# Editing an antibody Fv against an MSMEG_0570 family protein

The target is an MSMEG_0570 family nitrogen starvation response protein from Gammaproteobacteria, or possibly one domain of it.

Target sequence: MPSVNFTVKWPNGEQIQYYSPSTVIYKYLSMGQCYPSTQFLHQVENGLYAASERIRACYGFACSSAMDNLAMIKHQARLFELSPEDQITVIEMTNK

Starting Fv: VH: QITLKESGPTLVKPTQTLTLTCTVSGFSPTRPIDHWIRQPPGKALEWLGVIDYNDNKGYNAAFMSRLTITKDNSKNQVVLTMNNMDPVDTATYYCARDVEYRARFPYWGQGTLVTVSS VL: DIQMTQSPSSLSASVGDRVTITCKASQDIEDYLAWYQQKPGKAPKLLIYDATYRATGVPDRFSGSGYGTDFTFTISSLQPEDIATYFCQQSYVSPWTFGQGTKLEIK

Predicted structure:
């Protein structure tokens, strides 16, 4: 299955595109869904670990790009100083 | 446009160690995920192994006891080391670039024929 | 390891003919299949990926179909420059494995 680009609208209005190496991310994120920040961070972390696991099964090592994208998302969340009730929206998910 | 080029010895004696270098030049829009693949004369391609931009490695189990892939980022080089060469290892050796962990190879080096003979 | 079996092993056709090559995987690989063209003394060239998608710059006379274990590669109208050996490759799981090839000649 193809990889997935997903675009997140952060509470400050910024829209940032991230990458999942596997369509398994659809089990964790839904296009058009709005999440409280704590729920989003939990689900995206679990989703990117699951996507990395698919690559590990194929290649024998964890997918570096999935972990890089997770690190970027966590870094953005710290920079924006999100409160738990801040809303994060997945505005687009497209297969590559 | 990226270019990959294999270099190293073309003749190796049985039991010796083969070292091949893949030099990558040009602009690449994606982070490097580079594979070594060989083709014995008149036979199918055989995948040997992969190294990614974070130095993660994967090897074909049939070769992993004598195969090492390393890289030198300062020179944009990926290095294949294969111990205990045998005449059955005579093949054209290619380096190839994978796109986004899809295990499809749009970019190949020209290949280098390595003959293993007394 | 997943074995890829191609047929036919060789094929002779005329310019303008429709050419079909098949590839069978020893287990379900979904749509994780690529086709390559290789001319003598040259590296393989990627033509088709994920069973059906043409790589950049590949003429539309080249196409692929299939899902699961049975895959087909087609040249809709053979051209003189299409003389080559054609390989399938599964991209489902390592070790990534290749078919033995189909040598295409022009009558």
């Amino acid at each position: 299955m193809p990889s997935v680009n997903f675009t997140v609208k952060w509470p400050n209005g910024e829209q940032i595109q991230y990458y999942s190496p596997s369509t398994v991310i659809y089990k964790y994120l839904s296009m058009g869904q709005c999440y409280p920040s704590t729920q989003f961070l939990h689900q995206v972390e679990n989703g990117l670990y699951a996507a990395s696991e698919r690559i590990r099964a194929c290649y024998g090592f964890a997918c570096s790009s999935a972990m890089d994208n997770l690190a970027m998302i966590k870094h953005q969340a710290r920079l924006f100083e999100l409160s738990p009730e801040d809303q994060i929206t997945v505005i687009e998910m497209t297969n590559k | 446009q990226i270019t990959l080029k294999e270099s190293g010895p073309t003749l190796v004696k049985p039991t010796q160690t083969l070292t091949l270098t893949c030099t990558v030049s040009g602009f690449s829009p994606t982070r490097p995920i580079d594979h070594w693949i060989r083709q014995p004369p008149g036979k199918a391609l055989e995948w040997l192994g992969v190294i990614d931009y974070n130095d993660n490695k994967g090897y074909n189990a049939a070769f992993m006891s004598r195969l090492t892939i390393t890289k030198d980022n300062s020179k944009n080089q990926v290095v294949l080391t294969m111990n205990n060469m045998d005449p059955v290892d005579t093949a054209t050796y290619y380096c190839a670039r994978d796109v986004e962990y899809r295990a499809r190879f749009p970019y190949w080096g020209q290949g280098t024929l390595v003959t293993v003979s007394s | 390891d997943i074995q890829m079996t191609q047929s036919p092993s060789s094929l002779s056709a005329s310019v303008g003919d429709r050419v079909t090559i098949t590839c069978k995987a020893s287990q379900d690989i979904e749509d994780y299949l690529a086709w390559y063209q290789q001319k003598p003394g040259k590296a393989p060239k990627l033509l088709i990926y994920d069973a059906t998608y043409r790589a950049t710059g590949v003429p539309d006379r080249f196409s692929g179909s299939g899902y699961g274990t049975d895959f087909t590669f087609t040249i809709s109208s053979l051209q003189p420059e299409d003389i080559a050996t054609y390989f399938c490759q599964q991209s489902y799981v390592s070790p990534w494995t290749f078919g033995q090839g189909t040598k295409l000649e022009i009558k």

The site of interest includes target residues 54 to 68, where two helical segments flank a short loop running from Gly60 to Cys63. Strand and loop residues from the N-terminal region, along with Lys96, complete it.

Binder residues carry the prefix H: for the heavy chain or L: for the light chain, and residues without a prefix belong to the target. Numbering runs sequentially along each chain and follows no antibody scheme. Nothing here is measured: every structure and every effect on binding is a computed prediction.

Each variant is built on the working design, meaning the best one so far, and compared with it. At first this is the starting Fv, which cannot be placed on the target with confidence.

## CDR-H2 and CDR-L3 at the two helices

The paired edits H:N54R and L:S94G greatly improve predicted binding. The Fv now takes up a defined position. H:Arg54, in CDR-H2, rests against Ser64 and forms a salt bridge with Asp68, which the shorter, neutral asparagine could not supply. L:Gly94, in CDR-L3, shares a main-chain hydrogen bond with Cys58. The new charge or the added backbone freedom could each matter, but their effects cannot be separated here. Both edits enter the working design.

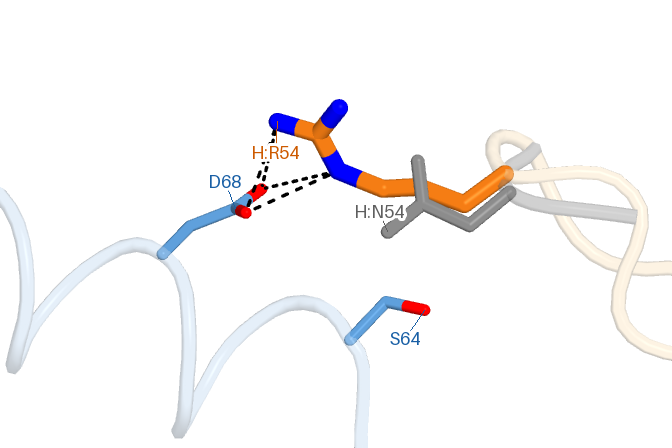
H:N54R with target Ser64 and Asp68, showing the old side chain in gray, the new one in orange and target residues in blue. In every panel, a dashed line is a polar contact in that particular model; a bond that most other predictions lack is treated as absent in the text.

In the H:D52Y variant, the modelled interaction with the target is much weaker. H:Asp52, also in CDR-H2, touches Phe61 and hydrogen-bonds to Ser64, whereas with tyrosine the complex has no reliable arrangement. A large ring may simply not fit these surroundings. The aspartate stays.

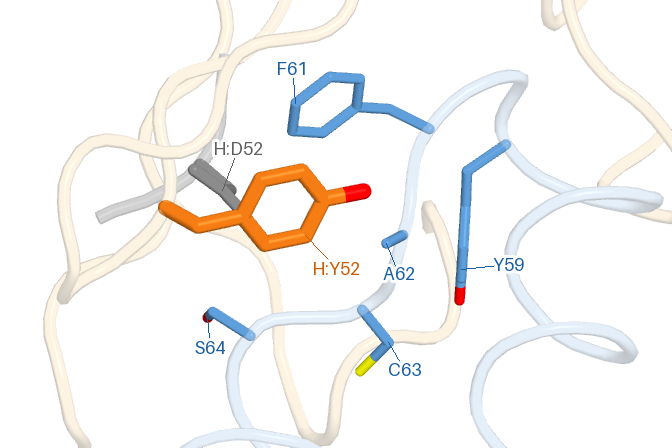
H:D52Y with the target stretch from Tyr59 to Ser64.

If H:N56D is applied to the binder, binding is expected to go up. H:Asn56 already touches Phe61 and hydrogen-bonds to Ser64. Aspartate keeps those contacts, settles against Ser64 and also bonds to its backbone. A carboxylate is a strong hydrogen-bond acceptor, which plausibly suits a spot offering both a hydroxyl and a backbone NH.

The neighbors adjust as well. H:Asp52 and H:Tyr53 give up their bonds to Ser64, while H:Arg31 meets Tyr19, and H:Ile33 and H:His35 close in on Tyr59. The edit is carried forward.

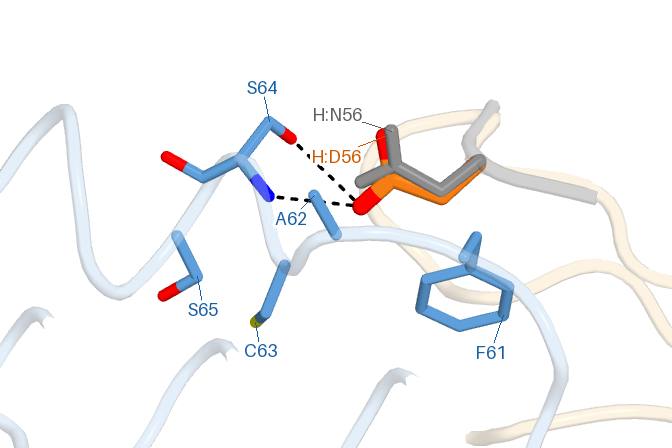
H:N56D with target residues Phe61 to Ser65, the old binder overlaid on the new pose.

H:D52Y, applied to this updated design, again yields a far looser binder in the prediction. H:Asp52 now touches only Phe61, yet replacing it still leaves the Fv without a dependable placement. Losing the Ser64 bond therefore cannot explain both results, and poorly accommodated bulk is the likelier reading. The edit is dropped.

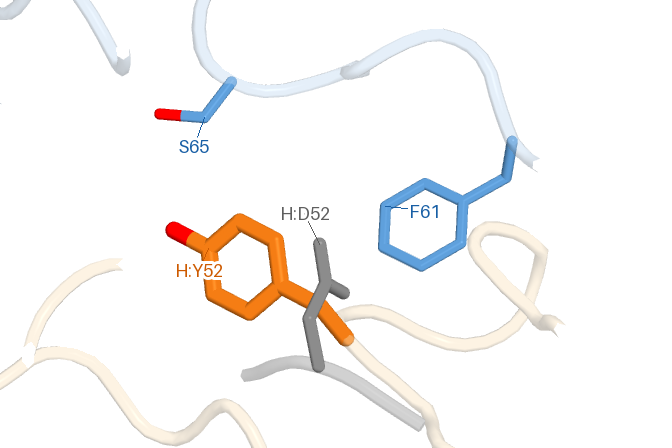
H:D52Y with target Phe61 and Ser65.

## The surface from Tyr19 to Ser64

The combination of H:Y101F, L:V93I and L:G94S seems to diminish predicted affinity sharply. H:Tyr101, in CDR-H3, lies against a largely nonpolar patch formed by Tyr19, Pro21, Ile55, Tyr59, Phe61 and Cys63. Phenylalanine retains all of these except Tyr19. In CDR-L3, L:Ile93 touches Ala57 as valine does, while L:Ser94 bonds to the Cys58 backbone but lacks glycine's bond to Ala57.

Elsewhere, H:Tyr53 gains contact with Ser65, but H:Ile33, H:His35 and H:Val50 all lose Tyr59. Looser packing around that ring may explain the decline, though no single edit can be blamed. None is kept.

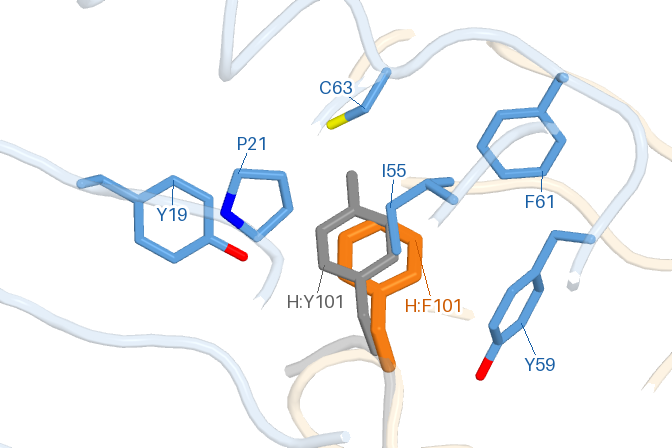
H:Y101F with target Tyr19, Pro21, Ile55, Tyr59, Phe61 and Cys63.

H:D56M greatly weakens computed binding. Methionine still reaches Phe61, but its nonpolar side chain does not reproduce aspartate's hydrogen bonds to Ser64. The Fv shifts, bringing H:Tyr53 to Ser64 and H:Arg54 to Ala62 and Cys63, while CDR-H1 loses its contacts with Tyr19 and Tyr59. This suggests that the polar grip at position 56 helps seat the neighboring loop too. H:Asp56 remains.

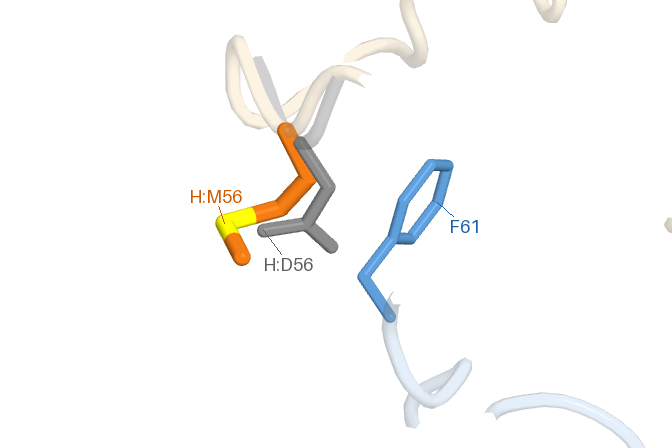
H:D56M with target Phe61, the old binder overlaid on the new pose.

In the H:D56H variant, the predicted interaction is weakened, though less severely. Histidine touches Phe61 and hydrogen-bonds to Ser64, but its backbone partner is Ala62 in place of Ser64. H:Asp52 and H:Tyr53 pick up contacts around Ser64 and Ser65, and the same CDR-H1 contacts disappear. Asparagine, methionine and histidine all lack aspartate's bond to the Ser64 backbone, so that bond may be what sets it apart. The working design is unchanged.

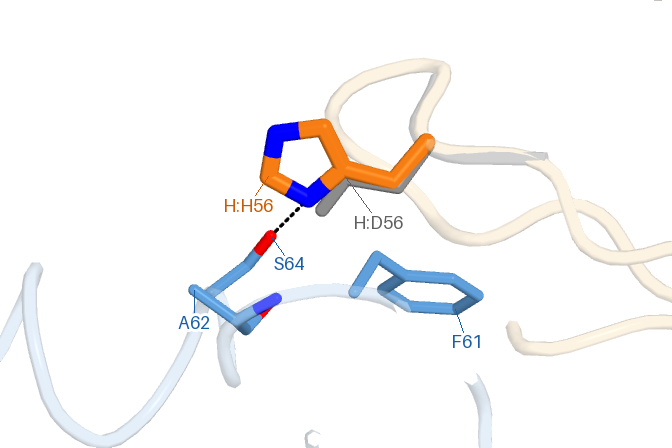
H:D56H with target Phe61, Ala62 and Ser64, the old binder overlaid on the new pose.

If H:R31I is made in CDR-H1, predicted binding goes down steeply. Both side chains lean on Tyr19, so the local contacts do not explain the drop. Farther away, H:Ile33 loses Tyr59, H:Val50 loses Phe61, and the L:Tyr92 backbone loses its bond to Arg54. New contacts from H:Tyr53 to Ser65 and from the H:Arg102 backbone to Tyr59 apparently fail to compensate. Arginine is retained.

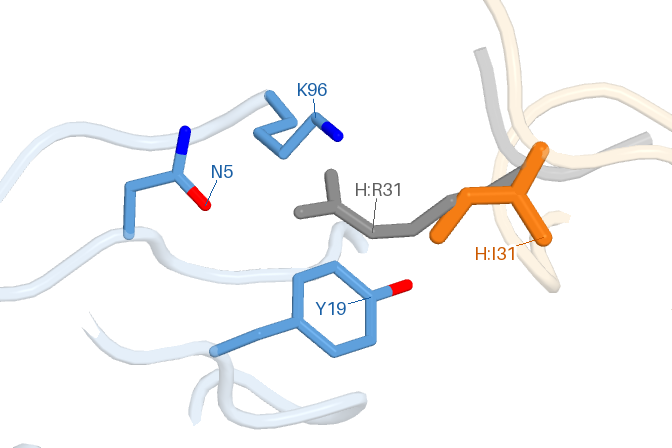
H:R31I with target Asn5, Tyr19 and Lys96.

## The heavy-chain loops together

H:P32Y, H:D52Y and H:Y101F, applied together, yield a tighter predicted binder. H:Tyr52 now lies along Phe61, Cys63 and Ser65 and hydrogen-bonds to Ser65, where aspartate reaches only Phe61. H:Phe101 holds the nonpolar patch apart from Tyr19, and H:Tyr53 loses a bond to Ser65. Position 32, in CDR-H1, has no lasting target contact before or after.

H:D52Y alone fares very poorly on this same background, so one or both companions change how it is tolerated. Removing the hydroxyl at 101 might make room, or replacing the proline might relax CDR-H1. The lesson is that an edit rejected alone can still belong in a favorable combination. All three join the working design.

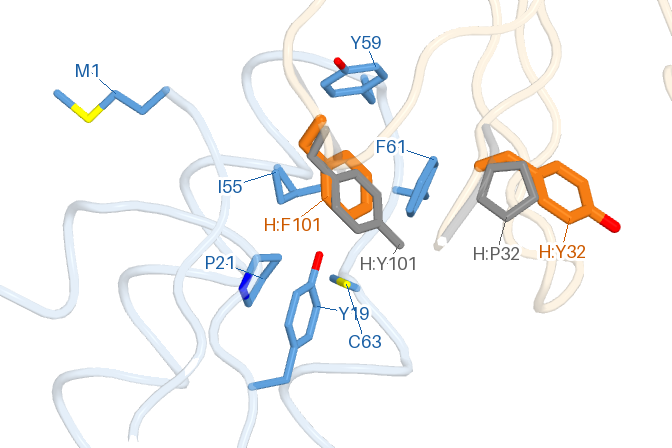
H:Y101F and H:P32Y with target Met1, Tyr19, Pro21, Ile55, Tyr59, Phe61 and Cys63.

H:R104Y seems to leave modelled affinity about where it is. Neither residue at this CDR-H3 position engages the target consistently, which may be why trading a charge for a ring matters so little. The working design keeps arginine.

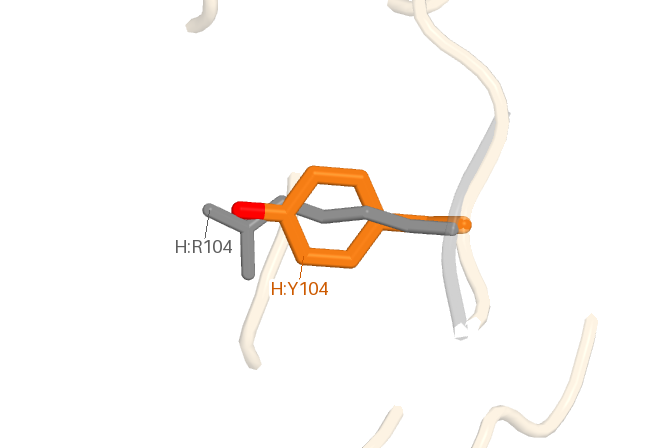
H:R104Y, with no target residue near enough to be drawn.

H:R54Y weakens predicted binding. H:Arg54 hydrogen-bonds to Ser64, touches Ser65 and pairs with the charge of Asp68. Tyrosine lies against the same residues but makes neither the hydrogen bond nor the salt bridge. Covering this polar helix appears to be worth less than matching its chemistry, and the edit is discarded.

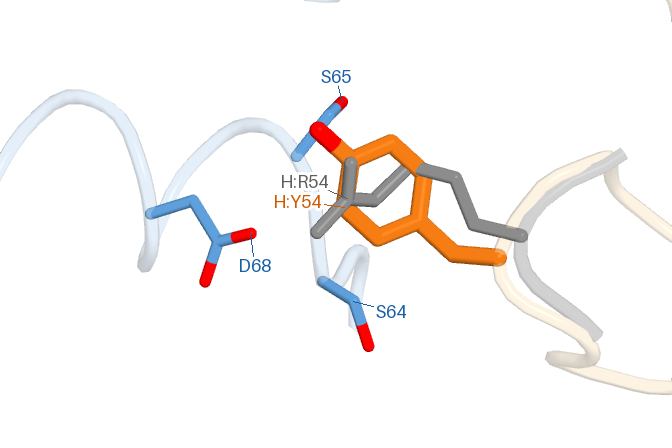
H:R54Y with target Ser64, Ser65 and Asp68.

In the H:Y52F variant, the computed interaction is far weaker. Phenylalanine lacks only the hydroxyl with which H:Tyr52 bonds to Ser65, yet the Fv can no longer be placed reliably. A ring at this position seems to need both suitable neighbors and a polar tip to anchor it. Tyrosine stays.

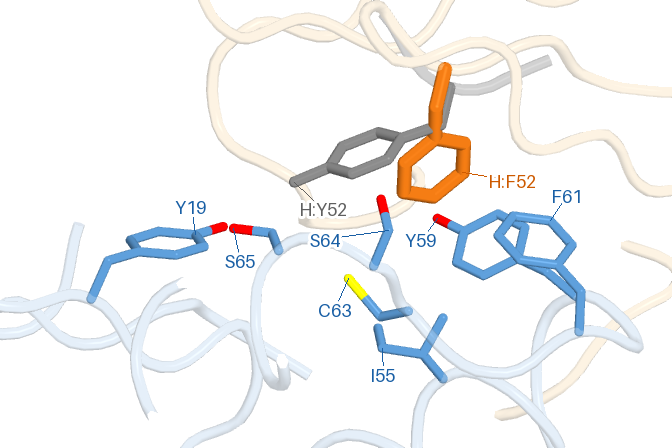
H:Y52F with target Tyr19, Ile55, Tyr59, Phe61, Cys63, Ser64 and Ser65.

## CDR-H3 and CDR-L3

If H:F101L is applied, binding is expected to stay roughly flat. Leucine keeps Pro21, Ile55 and Tyr59, along with the bond from its own backbone to Tyr59, but no longer reaches Phe61 or Cys63. H:Asp98 also loses a bond to Tyr59. In exchange, H:Ile33 meets Phe61, H:Arg54 rests on Ser64, and L:Trp96 bonds to the Cys58 backbone. These changes may balance out, suggesting that position 101 need not be aromatic. With no clear gain, phenylalanine is kept.

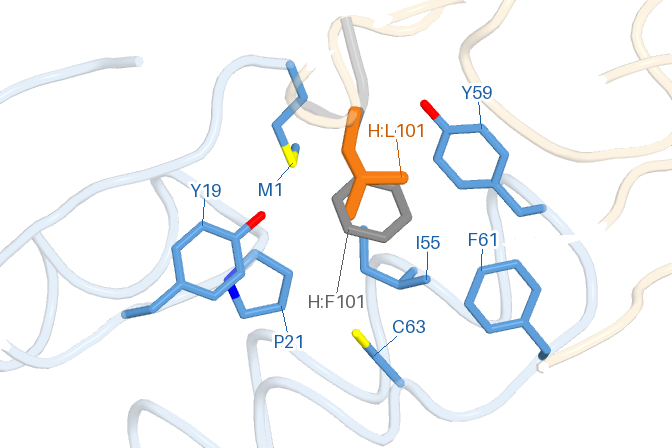
H:F101L with target Met1, Tyr19, Pro21, Ile55, Tyr59, Phe61 and Cys63.

L:G94S, applied on its own, yields a binder predicted to be tighter. In the current design, L:Gly94 shares a main-chain hydrogen bond only with Cys58. Serine bonds to Ala57 as well, and L:Trp96 gains a bond to the Cys58 backbone. Because serine's bonds here run through its main chain, it may help by steadying the loop in this background.

The edit is carried forward and restores the starting residue. Its earlier appearance in a much weaker variant involves other edits and a different heavy chain, so that result is a poor guide to its effect here.

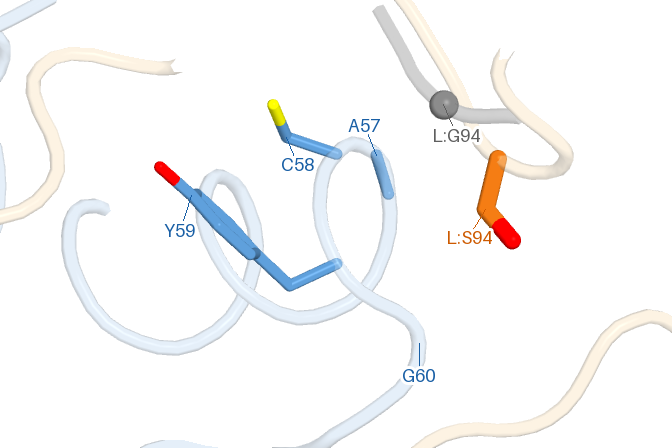
L:G94S with target Ala57, Cys58, Tyr59 and Gly60.

H:F105L seems to enhance predicted affinity. Neither side chain makes a persistent contact with the target, so the contacts offer no explanation. The position lies near the base of CDR-H3, where a smaller hydrophobic residue might alter how the loop sits or how the two chains meet. The edit is kept.

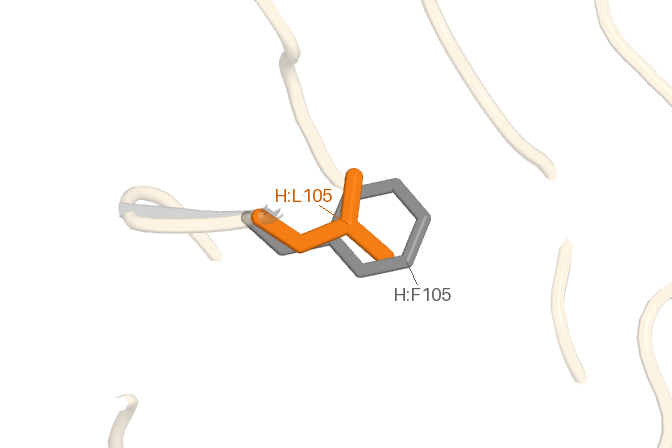
H:F105L, with no target residue within drawing range.

## The whole interface

This last variant is the best overall, with a confidently modelled interface and far better predicted binding than the start. It carries H:P32Y, H:D52Y, H:N54R, H:N56D, H:Y101F and H:F105L, and its light chain matches the original.

Final Fv: VH: QITLKESGPTLVKPTQTLTLTCTVSGFSPTRYIDHWIRQPPGKALEWLGVIYYRDDKGYNAAFMSRLTITKDNSKNQVVLTMNNMDPVDTATYYCARDVEFRARLPYWGQGTLVTVSS VL: DIQMTQSPSSLSASVGDRVTITCKASQDIEDYLAWYQQKPGKAPKLLIYDATYRATGVPDRFSGSGYGTDFTFTISSLQPEDIATYFCQQSYVSPWTFGQGTKLEIK

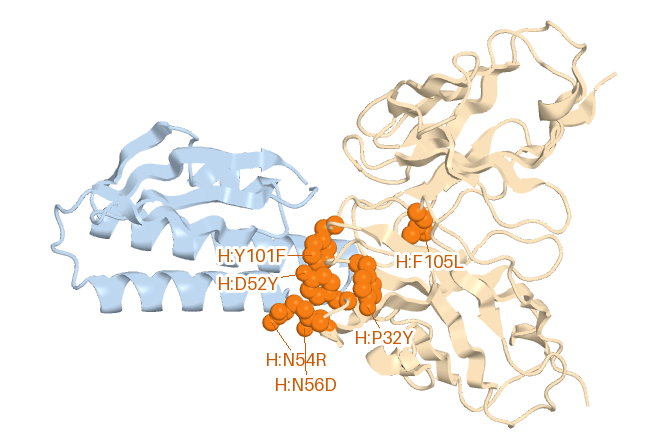
The final complex, with the target in pale blue, the binder in pale orange and side chains that differ from the start as orange spheres.

The predictions favor a binder that encloses Tyr59 and Phe61. H:Ile33, H:His35, H:Val50, H:Asp98 and L:Trp96 gather around Tyr59, and several weaker variants lose part of that packing. Heavy-chain position 101 suits a hydrophobic side chain reaching Pro21, Ile55 and Tyr59, with phenylalanine and leucine about equal.

Along Ser64, Ser65 and Asp68, they favor specific polar partners in CDR-H2: aspartate at 56 for the side chain and backbone of Ser64, arginine at 54 for Asp68, and tyrosine at 52 for Ser65. That tyrosine is favored only in designs that also carry H:P32Y and have lost the tyrosine at 101. At the edges, the preferred design has H:Arg31 against Asn5 and Tyr19, and the L:Ser94 backbone paired with Ala57 and Cys58. Away from direct contact, leucine is preferred to phenylalanine at heavy-chain position 105.

In the heavy chain, the predictions argue against methionine or histidine at 56, tyrosine at 54, isoleucine at 31, and a ring at 52 that comes without its hydroxyl or its companion edits. Overall, they favor nonpolar packing over the target's aromatic center, with hydrogen bonds and complementary charge preserved around it.